A surface that mixes charged side chains, exposed backbone and small nonpolar patches asks a binder to replace the water around polar groups while fitting closely against the greasy ones. This was the problem posed to a 126-residue nanobody by an SH2 domain of the pig tyrosine kinase SYK. All structures and binding outcomes here were computed, not measured.

Target sequence: WFHGKISRDESEQIVLIGSKTNGKFLIRARDNGSYALGLLHEGKVLHYRIDKDKTGKLSIPGGKNFDTLWQLVEHYSYKSDGLLRVLTVPC

Starting nanobody: QVQLVESGGGLVQAGGSLRLSCAASGLTSSLLAMAWFRRAPGKEREFVAAILLIGGRTYYADSVKGRFTISRDHAKNTVSLQMNSLRPEDTAVYYCAASEDYLPHAPHRAELYDYWGQGTRVTVSA

Here is the predicted structure of the unmutated complex.
């Protein structure tokens, strides 16, 4: 599910290839050393920023903190916790 | 480029109503959240209301709950703020803001918004 440094537009193209399964997702790296989650919901790709704080913790702003992207993906695969739906299928 | 244009500001007596509108133009297909902020004279900018453009979830500052309603116009990337039971304390410049990110937890944080309008002045007389 980690695609490295790709553009927002490239991430949408990847998510929309093949099945339109709700919860299909990927994570991309951004230029500023942060990340973004792309999430398919009802034919539209939603984008959530993932910020890194001064201690290295990762979060979707205002949400739960994680030490790694793997823990973030595991959490949101288990419960939506503010996302429009749980993560289901990795790209 | 996205541009935001506010309208609907003006002078109103306490207890009155106004409806603000914000129209987005340019490369607007990527917008996922829109919000209203305000700045009263001599004060810091404060959050008023936000709407997530997918799913339609809304958020309000405690000071405006029950009096203000944010809604999305059927026209894409246009939002309105219906302001009822206005008080002199609501006097401010009201700014429209928009984000290309979905903001489920912290829509009140101004630094998460990418685009800002020039503001529309609302004056509520006693």
């Amino acid at each position: 599910w980690f695609h490295g440094k790709i553009s927002r537009d490239e991430s949408e193209q990847i998510v929309l290839i093949g099945s339109k399964t709700n919860g299909k997702f990927l994570i991309r790296a951004r230029d500023n050393g942060s990340y973004a989650l792309g999430l398919l919901h009802e034919g539209k790709v939603l984008h959530y920023r993932i910020d890194k704080d001064k201690t290295g913790k990762l979060s979707i702003p205002g949400g739960k903190n994680f030490d790694t992207l793997w823990q973030l993906v595991e959490h949101y695969s288990y419960k939506s916790d503010g996302l429009l739906r749980v993560l289901t299928v990795p790209c | 480029q996205v541009q935001l244009v506010e309208s609907g500001g003006g002078l109103v007596q306490a207890g009155g109503s106004l409806r603000l509108s914000c129209a987005a133009s340019g490369l607007t297909s990527s917008l996922l959240a829109m919000a209203w902020f305000r700045r009263a004279p001599g004060k810091e900018r404060e959050f008023v209301a936000a709407i997530l453009l997918i799913g339609g979830r809304t958020y309000y500052a405690d000071s405006v709950k029950g009096r203000f309603t944010i809604s999305r116009d059927h026209a894409k990337n246009t939002v309105s703020l219906q302001m009822n039971s206005l008080r002199p304390e609501d006097t401010a410049v009201y700014y429209c803001a928009a984000s290309e990110d979905y903001l489920p937890h912290a829509p009140h944080r101004a630094e998460l918004y990418d685009y800002w309008g020039q503001g529309t002045r609302v004056t509520v007389s006693a």

Numbering is sequential along each chain and follows no antibody scheme. In the starting model, the nanobody's CDR1 lay against target Arg8, Leu46 and His47, and CDR2 against target Lys44, Leu46 and Leu84. CDR3 ran along the target strand from His47 to Arg49 and reached the loops around target Pro61 and Gly82. Each variant was made from, and compared with, the best design so far, called the template.

Benchmarked against the starting template, the tyrosine 102 to tryptophan variant ranked far lower for predicted binding. Binder Tyr102, in CDR3, had formed a backbone-to-backbone hydrogen bond with target His47 and rested against target Tyr48 and Leu84. The tryptophan could not be placed reliably, so it is only an inference that its larger ring did not fit.

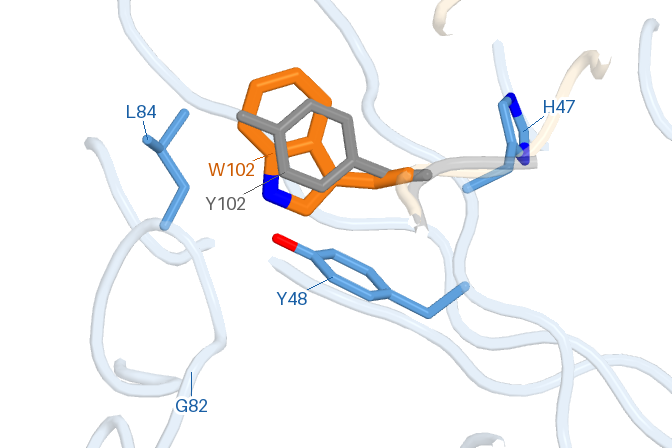
Tyrosine 102 to tryptophan, with the old side chain in gray, the new one in orange, and target His47, Tyr48 and Leu84 in blue. Each close-up shows one of several predicted models, with close polar atoms joined by dashes; the description keeps to bonds found in a majority of the models.

Compared with the template, the binder carrying serine 30 to arginine and leucine 32 to glutamine showed a gain in predicted affinity. In CDR1, binder Arg30 kept the backbone hydrogen bond to target Arg8 and added a salt bridge to target Asp9, although it brought a positive charge near that arginine. Binder Gln32 lay against target Leu46 and His47 as leucine had, and also hydrogen-bonded to the backbone of target Val45 and His47. An amide can satisfy exposed backbone as a hydrocarbon cannot, but this variant did not separate the two mutations. Both were carried forward.

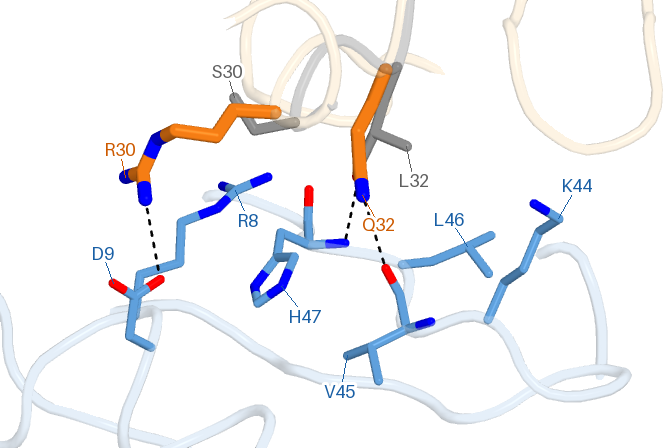
Serine 30 to arginine and leucine 32 to glutamine, with target Arg8, Asp9, Val45, Leu46 and His47.

Glutamine 32 to asparagine and leucine 112 to glutamine, when placed in the template, shifted modelled binding very unfavorably. The shorter binder Asn32 lost the hydrogen bonds to the target strand and only grazed the surface. In CDR3, Gln112 stayed against target Pro61 but gave up leucine's contact with target Arg49. Either loss might have outweighed the new salt bridges from binder Glu100 and Asp101 to target Arg8.

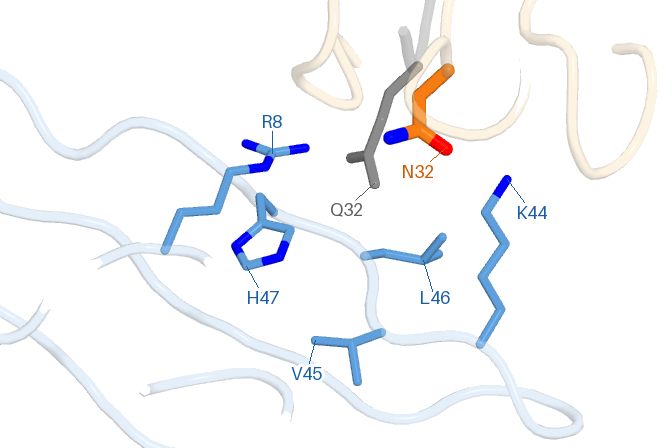
Glutamine 32 to asparagine, with target Arg8 and Lys44 through His47.

Tyrosine 102 to proline was predicted to make the nanobody a looser binder. Binder Pro102 touched target Leu46, His47 and Tyr48, but the backbone hydrogen bond to His47 disappeared. Proline has no backbone NH to donate, which probably made it a poor partner for this strand.

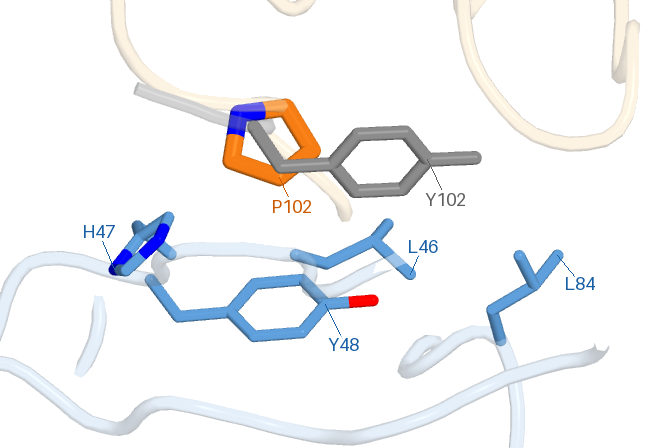
Tyrosine 102 to proline, with target Leu46, His47 and Tyr48.

Swapped into the template together, arginine 30 to lysine and leucine 112 to tyrosine impaired computed binding. Binder Lys30 retained the backbone hydrogen bond to target Arg8 but made no salt bridge to target Asp9. Binder Tyr112 met target Arg49 and Pro61, just as leucine had. The cost could have come from the lost charge pair, the bulkier ring or both.

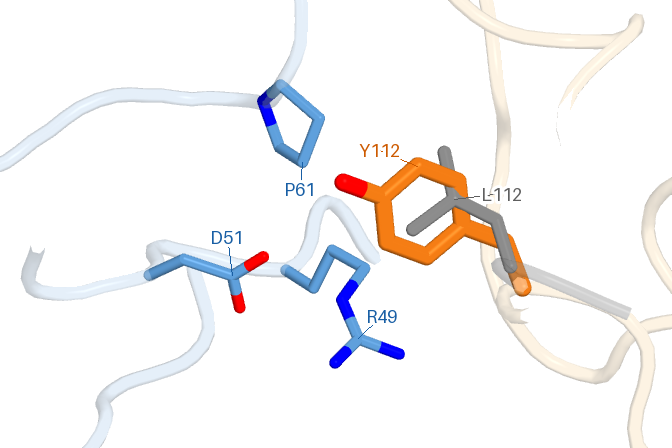
Leucine 112 to tyrosine, with target Arg49, Asp51 and Pro61.

For the aspartate 101 to glutamine variant, predicted affinity declined sharply. Binder Asp101 had formed a salt bridge with target Arg49. The neutral glutamine still lay against that arginine and hydrogen-bonded to its backbone, but this apparently did not make up for removing a negative charge from a basic part of the site.

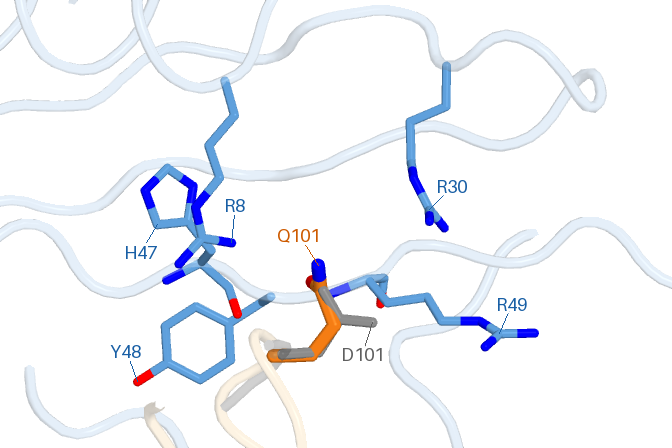
Aspartate 101 to glutamine, with the target's Arg8, Arg30 and Arg49.

Set against the template, the alanine 106 to histidine variant ranked far lower for computed binding. The methyl group of binder Ala106 had rested on target Pro61, whereas histidine lay against target Gly62. Neighboring binder His105 also lost its hydrogen bond to the backbone of target Asp81, suggesting that the larger residue disturbed how CDR3 sat.

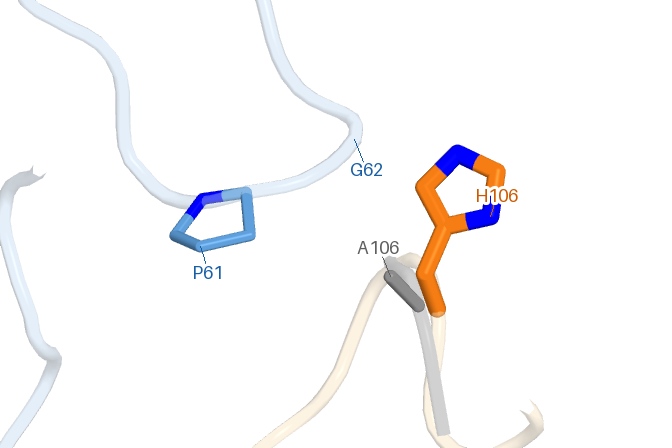
Alanine 106 to histidine, with target Pro61 and Gly62.

The binder carrying aspartate 101 to glutamate showed a loss of predicted affinity. Binder Glu101 still touched target Arg49, but its salt bridge went to the target's own Arg30. The loss was smaller than with glutamine, which suggested that the charge was useful here and that the shorter side chain also fitted better.

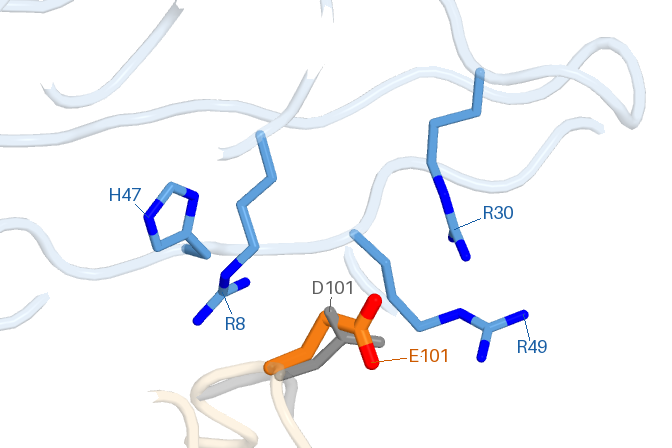
Aspartate 101 to glutamate, with the target's Arg8, Arg30 and Arg49.

Placed in the template, isoleucine 54 to leucine and arginine 57 to glutamine shifted predicted binding strongly for the worse. In CDR2, Leu54 kept the contacts with target Lys44 and Leu46 and added target Leu84, while Gln57 lost arginine's glancing contact with target Gly82. Binder Gln32 no longer hydrogen-bonded to target Val45. That disturbance may have mattered, but neither mutation could be blamed alone.

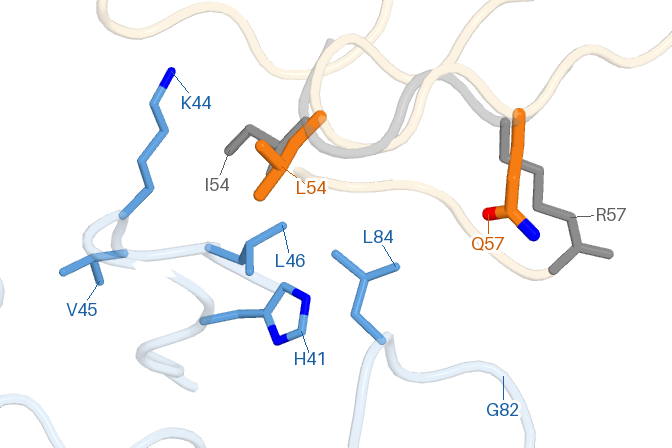
Isoleucine 54 to leucine and arginine 57 to glutamine, with target Lys44, Leu46, Gly82 and Leu84.

Arginine 30 to aspartate was predicted to leave the binder neither appreciably tighter nor looser, and the template kept arginine. Binder Asp30 preserved the backbone hydrogen bond to target Arg8, but faced target Asp9 with a like charge in place of a salt bridge. Tolerance of a charge reversal implied that this salt bridge gave little net benefit, perhaps because either charge had a like-charged target neighbor.

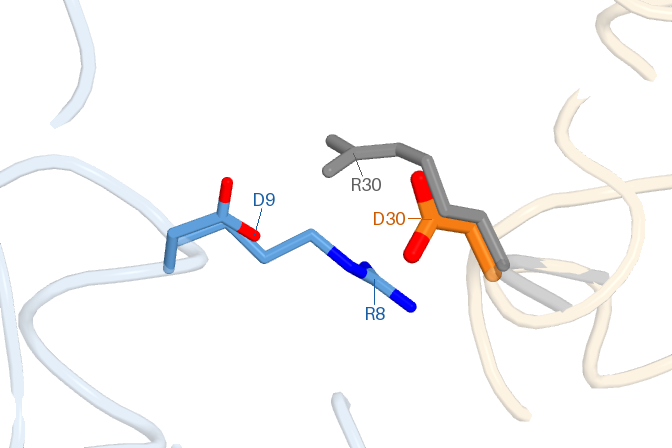
Arginine 30 to aspartate, with target Arg8 and Asp9.

Introduced together, isoleucine 54 to leucine and leucine 112 to glutamine severely impaired modelled binding. Binder Leu54 traded target Lys44 for Leu84, binder Gln112 lost contact with target Arg49, and binder Gln32 again lost its bond to target Val45. Each mutation had now appeared in two very unfavorable pairs, though neither had been isolated.

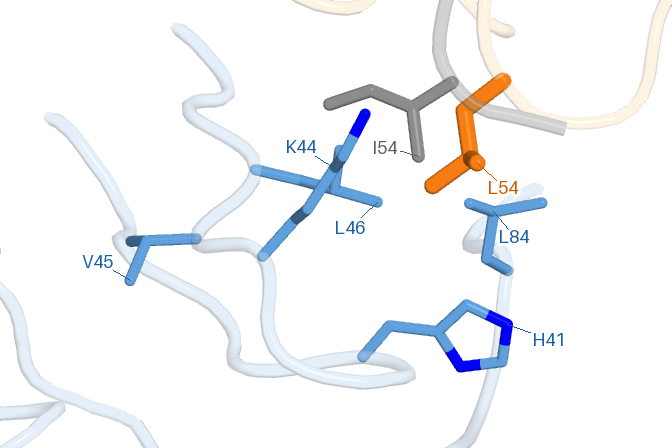
Isoleucine 54 to leucine, with target Lys44, Val45, Leu46 and Leu84.

For the alanine 106 to asparagine variant, computed affinity fell steeply. Binder Asn106 only brushed target Pro61 and Gly62, where alanine had sat against the proline ring. A larger, polar group with no new hydrogen bond was probably a poor exchange for that small nonpolar contact.

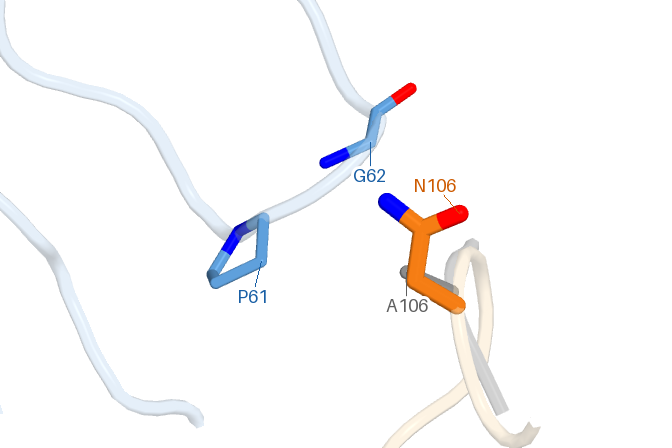
Alanine 106 to asparagine, with target Pro61 and Gly62.

Benchmarked against the template, the arginine 109 to tyrosine variant ranked lower for predicted binding. Binder Arg109 had only skimmed target Pro61 and Gly62, and tyrosine made no lasting contact with the target. So small a difference in contacts did not explain the result.

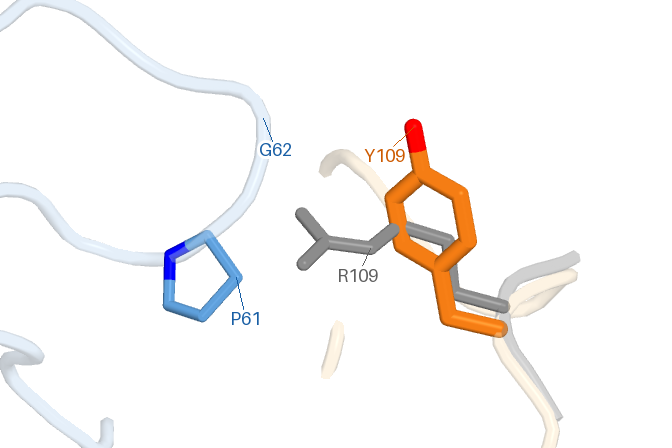
Arginine 109 to tyrosine, with target Pro61 and Gly62.

The binder carrying isoleucine 54 to tyrosine showed essentially no change in predicted affinity, and isoleucine was retained. Binder Tyr54 lay against the same target residues, Lys44 and Leu46. This patch seemed to have room for an aromatic ring without rewarding the extra size.

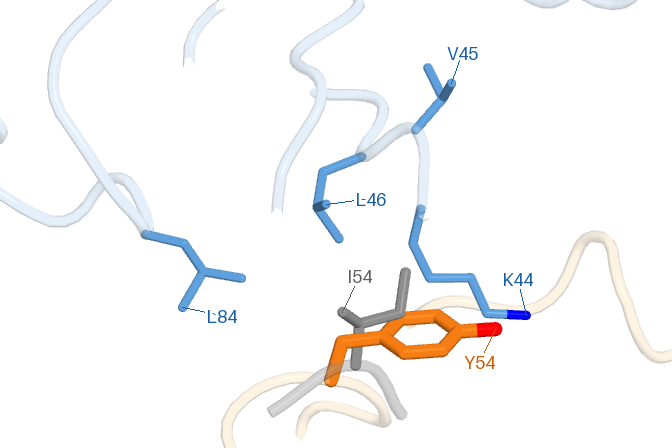
Isoleucine 54 to tyrosine, with target Lys44, Leu46 and Leu84.

Histidine 105 to threonine and arginine 109 to asparagine, when placed in the template, shifted computed binding unfavorably. Binder Thr105 kept contact with target Gly62 and Gly82, lost target Gly63, and hydrogen-bonded to the backbone of target Pro61 instead of Asp81. Binder Asn109 made no stable contact. Threonine may have covered these loops less well than a ring, but replacing Arg109 had already been costly by itself, so the cause remained open.

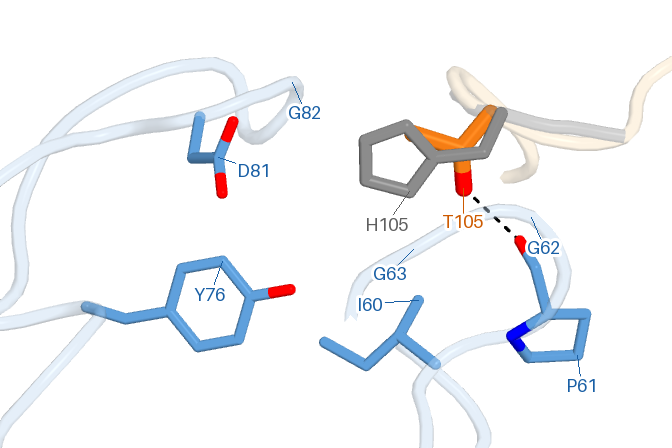
Histidine 105 to threonine, with target Pro61, Gly62, Gly63, Asp81 and Gly82.

Alanine 106 to leucine made the nanobody a looser binder in the prediction. Binder Leu106 kept the contact with target Pro61 and added target Gly62. It cost less than histidine or asparagine, consistent with a position that preferred nonpolar contact with the proline but had little room to spare.

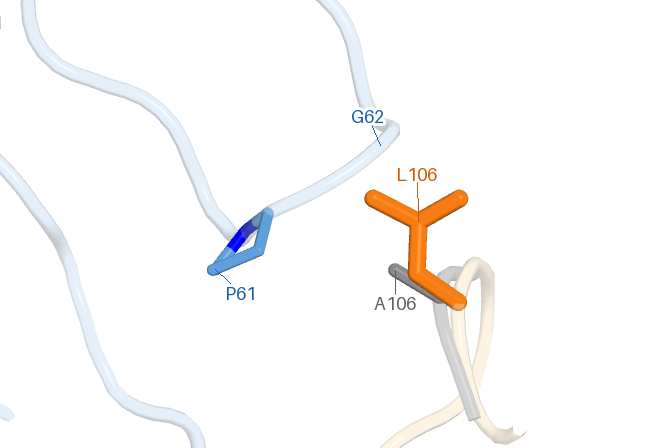
Alanine 106 to leucine, with target Pro61 and Gly62.

Swapped into the template, tyrosine 102 to alanine boosted predicted binding. Binder Ala102 gave up target Leu46 but kept the backbone hydrogen bond with target His47 and the contact with target Tyr48. Binder Pro104 and His105 now reached target Ile60, and binder Arg57 hydrogen-bonded to the backbone of target Gly82. The gain came even though binder Asp101 lost its salt bridge to target Arg49 and binder His105 left target Gly82. Read alongside tryptophan and proline, this suggested that a small side chain with an intact backbone bond let CDR3 settle more favorably. The mutation joined the template.

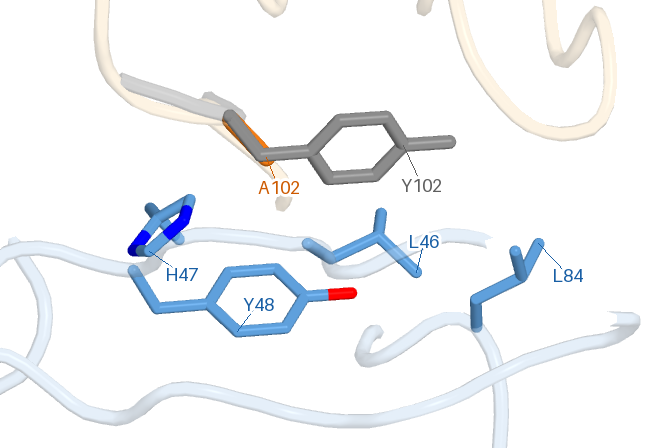
Tyrosine 102 to alanine, with target Leu46, His47 and Tyr48.

For the leucine 112 to isoleucine variant, modelled affinity declined sharply. Binder Leu112 had rested against both target Arg49 and Pro61, whereas isoleucine scarcely reached the arginine, and contacts gained elsewhere did not compensate. Because the two residues are isomers, the likely cause was shape: branching nearer the backbone left less bulk where it could meet the target.

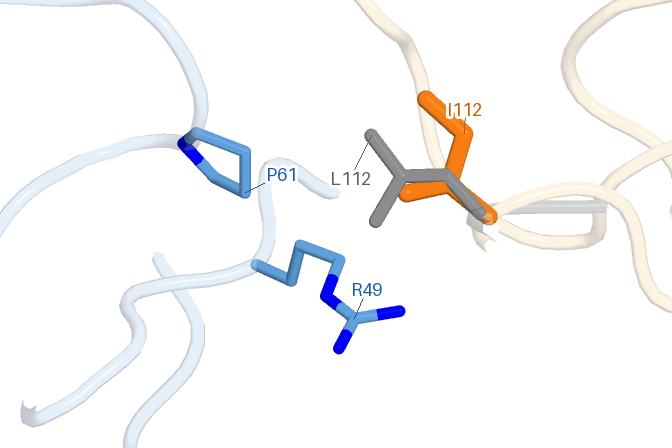
Leucine 112 to isoleucine, with target Arg49 and Pro61.

Set against the template, the histidine 105 to tyrosine variant ranked higher for predicted binding. Binder Tyr105 kept histidine's hydrogen bonds to target Tyr76 and the backbone of target Asp81, along with its contacts with target Ile60, Gly62 and Gly63. It also reached target Pro61 and Gly82, while binder Arg57 and Pro104 let go of that glycine. Glycine-rich loops leave their backbone open to a flat ring, and the larger ring probably covered more of it without sacrificing polar contacts. The mutation was kept.

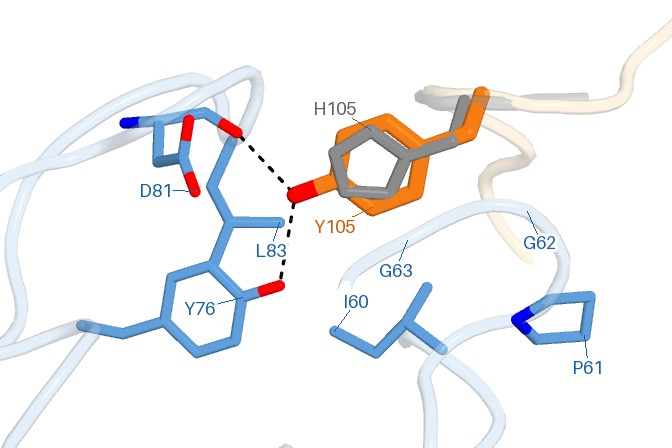
Histidine 105 to tyrosine, with target Ile60 through Gly63, Tyr76 and Asp81.

The best design overall combined serine 30 to arginine, leucine 32 to glutamine, tyrosine 102 to alanine and histidine 105 to tyrosine. It ranked far above the starting nanobody for predicted binding, and its interface was modelled with confidence.

Final nanobody: QVQLVESGGGLVQAGGSLRLSCAASGLTSRLQAMAWFRRAPGKEREFVAAILLIGGRTYYADSVKGRFTISRDHAKNTVSLQMNSLRPEDTAVYYCAASEDALPYAPHRAELYDYWGQGTRVTVSA

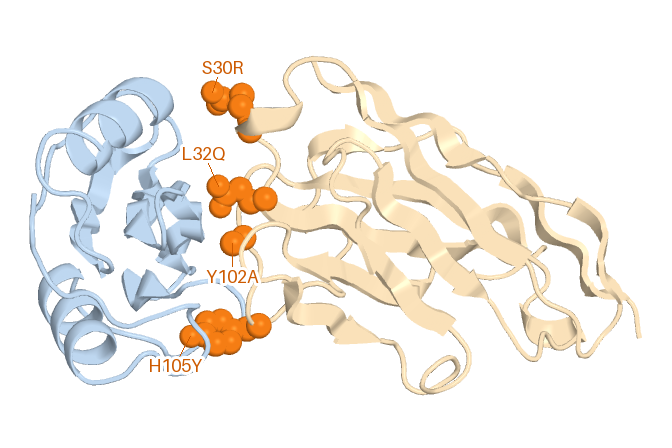
The final complex, with the target in pale blue, the binder in pale orange, and side chains that differ from the start as orange spheres.

Taken together, the predictions favored a binder that hydrogen-bonded to the exposed backbone of the target strand. Binder Gln32 reached target Val45 and His47, although its benefit was seen only in a pair of mutations. Binder position 102 did best with a small residue that kept the backbone bond to target His47, and worse with proline or tryptophan. Near the target's arginines, binder position 101 favored aspartate over glutamate and especially glutamine, even though its salt-bridge partner varied and ended as target Arg30.

At the target loops, the predictions favored a hydrogen-bonding aromatic ring at binder position 105, with tyrosine the best tried, and leucine at 112 to span target Arg49 and Pro61. Alanine remained best at binder position 106, although it was not among the final model's main contacts. Binder position 30 accepted either charge, and 54 accepted isoleucine or tyrosine, while leucine there appeared only in unfavorable pairs. The predictions argued against enlarging Ala106, replacing Arg109, or assuming that a conservative swap, such as leucine to isoleucine, would be harmless.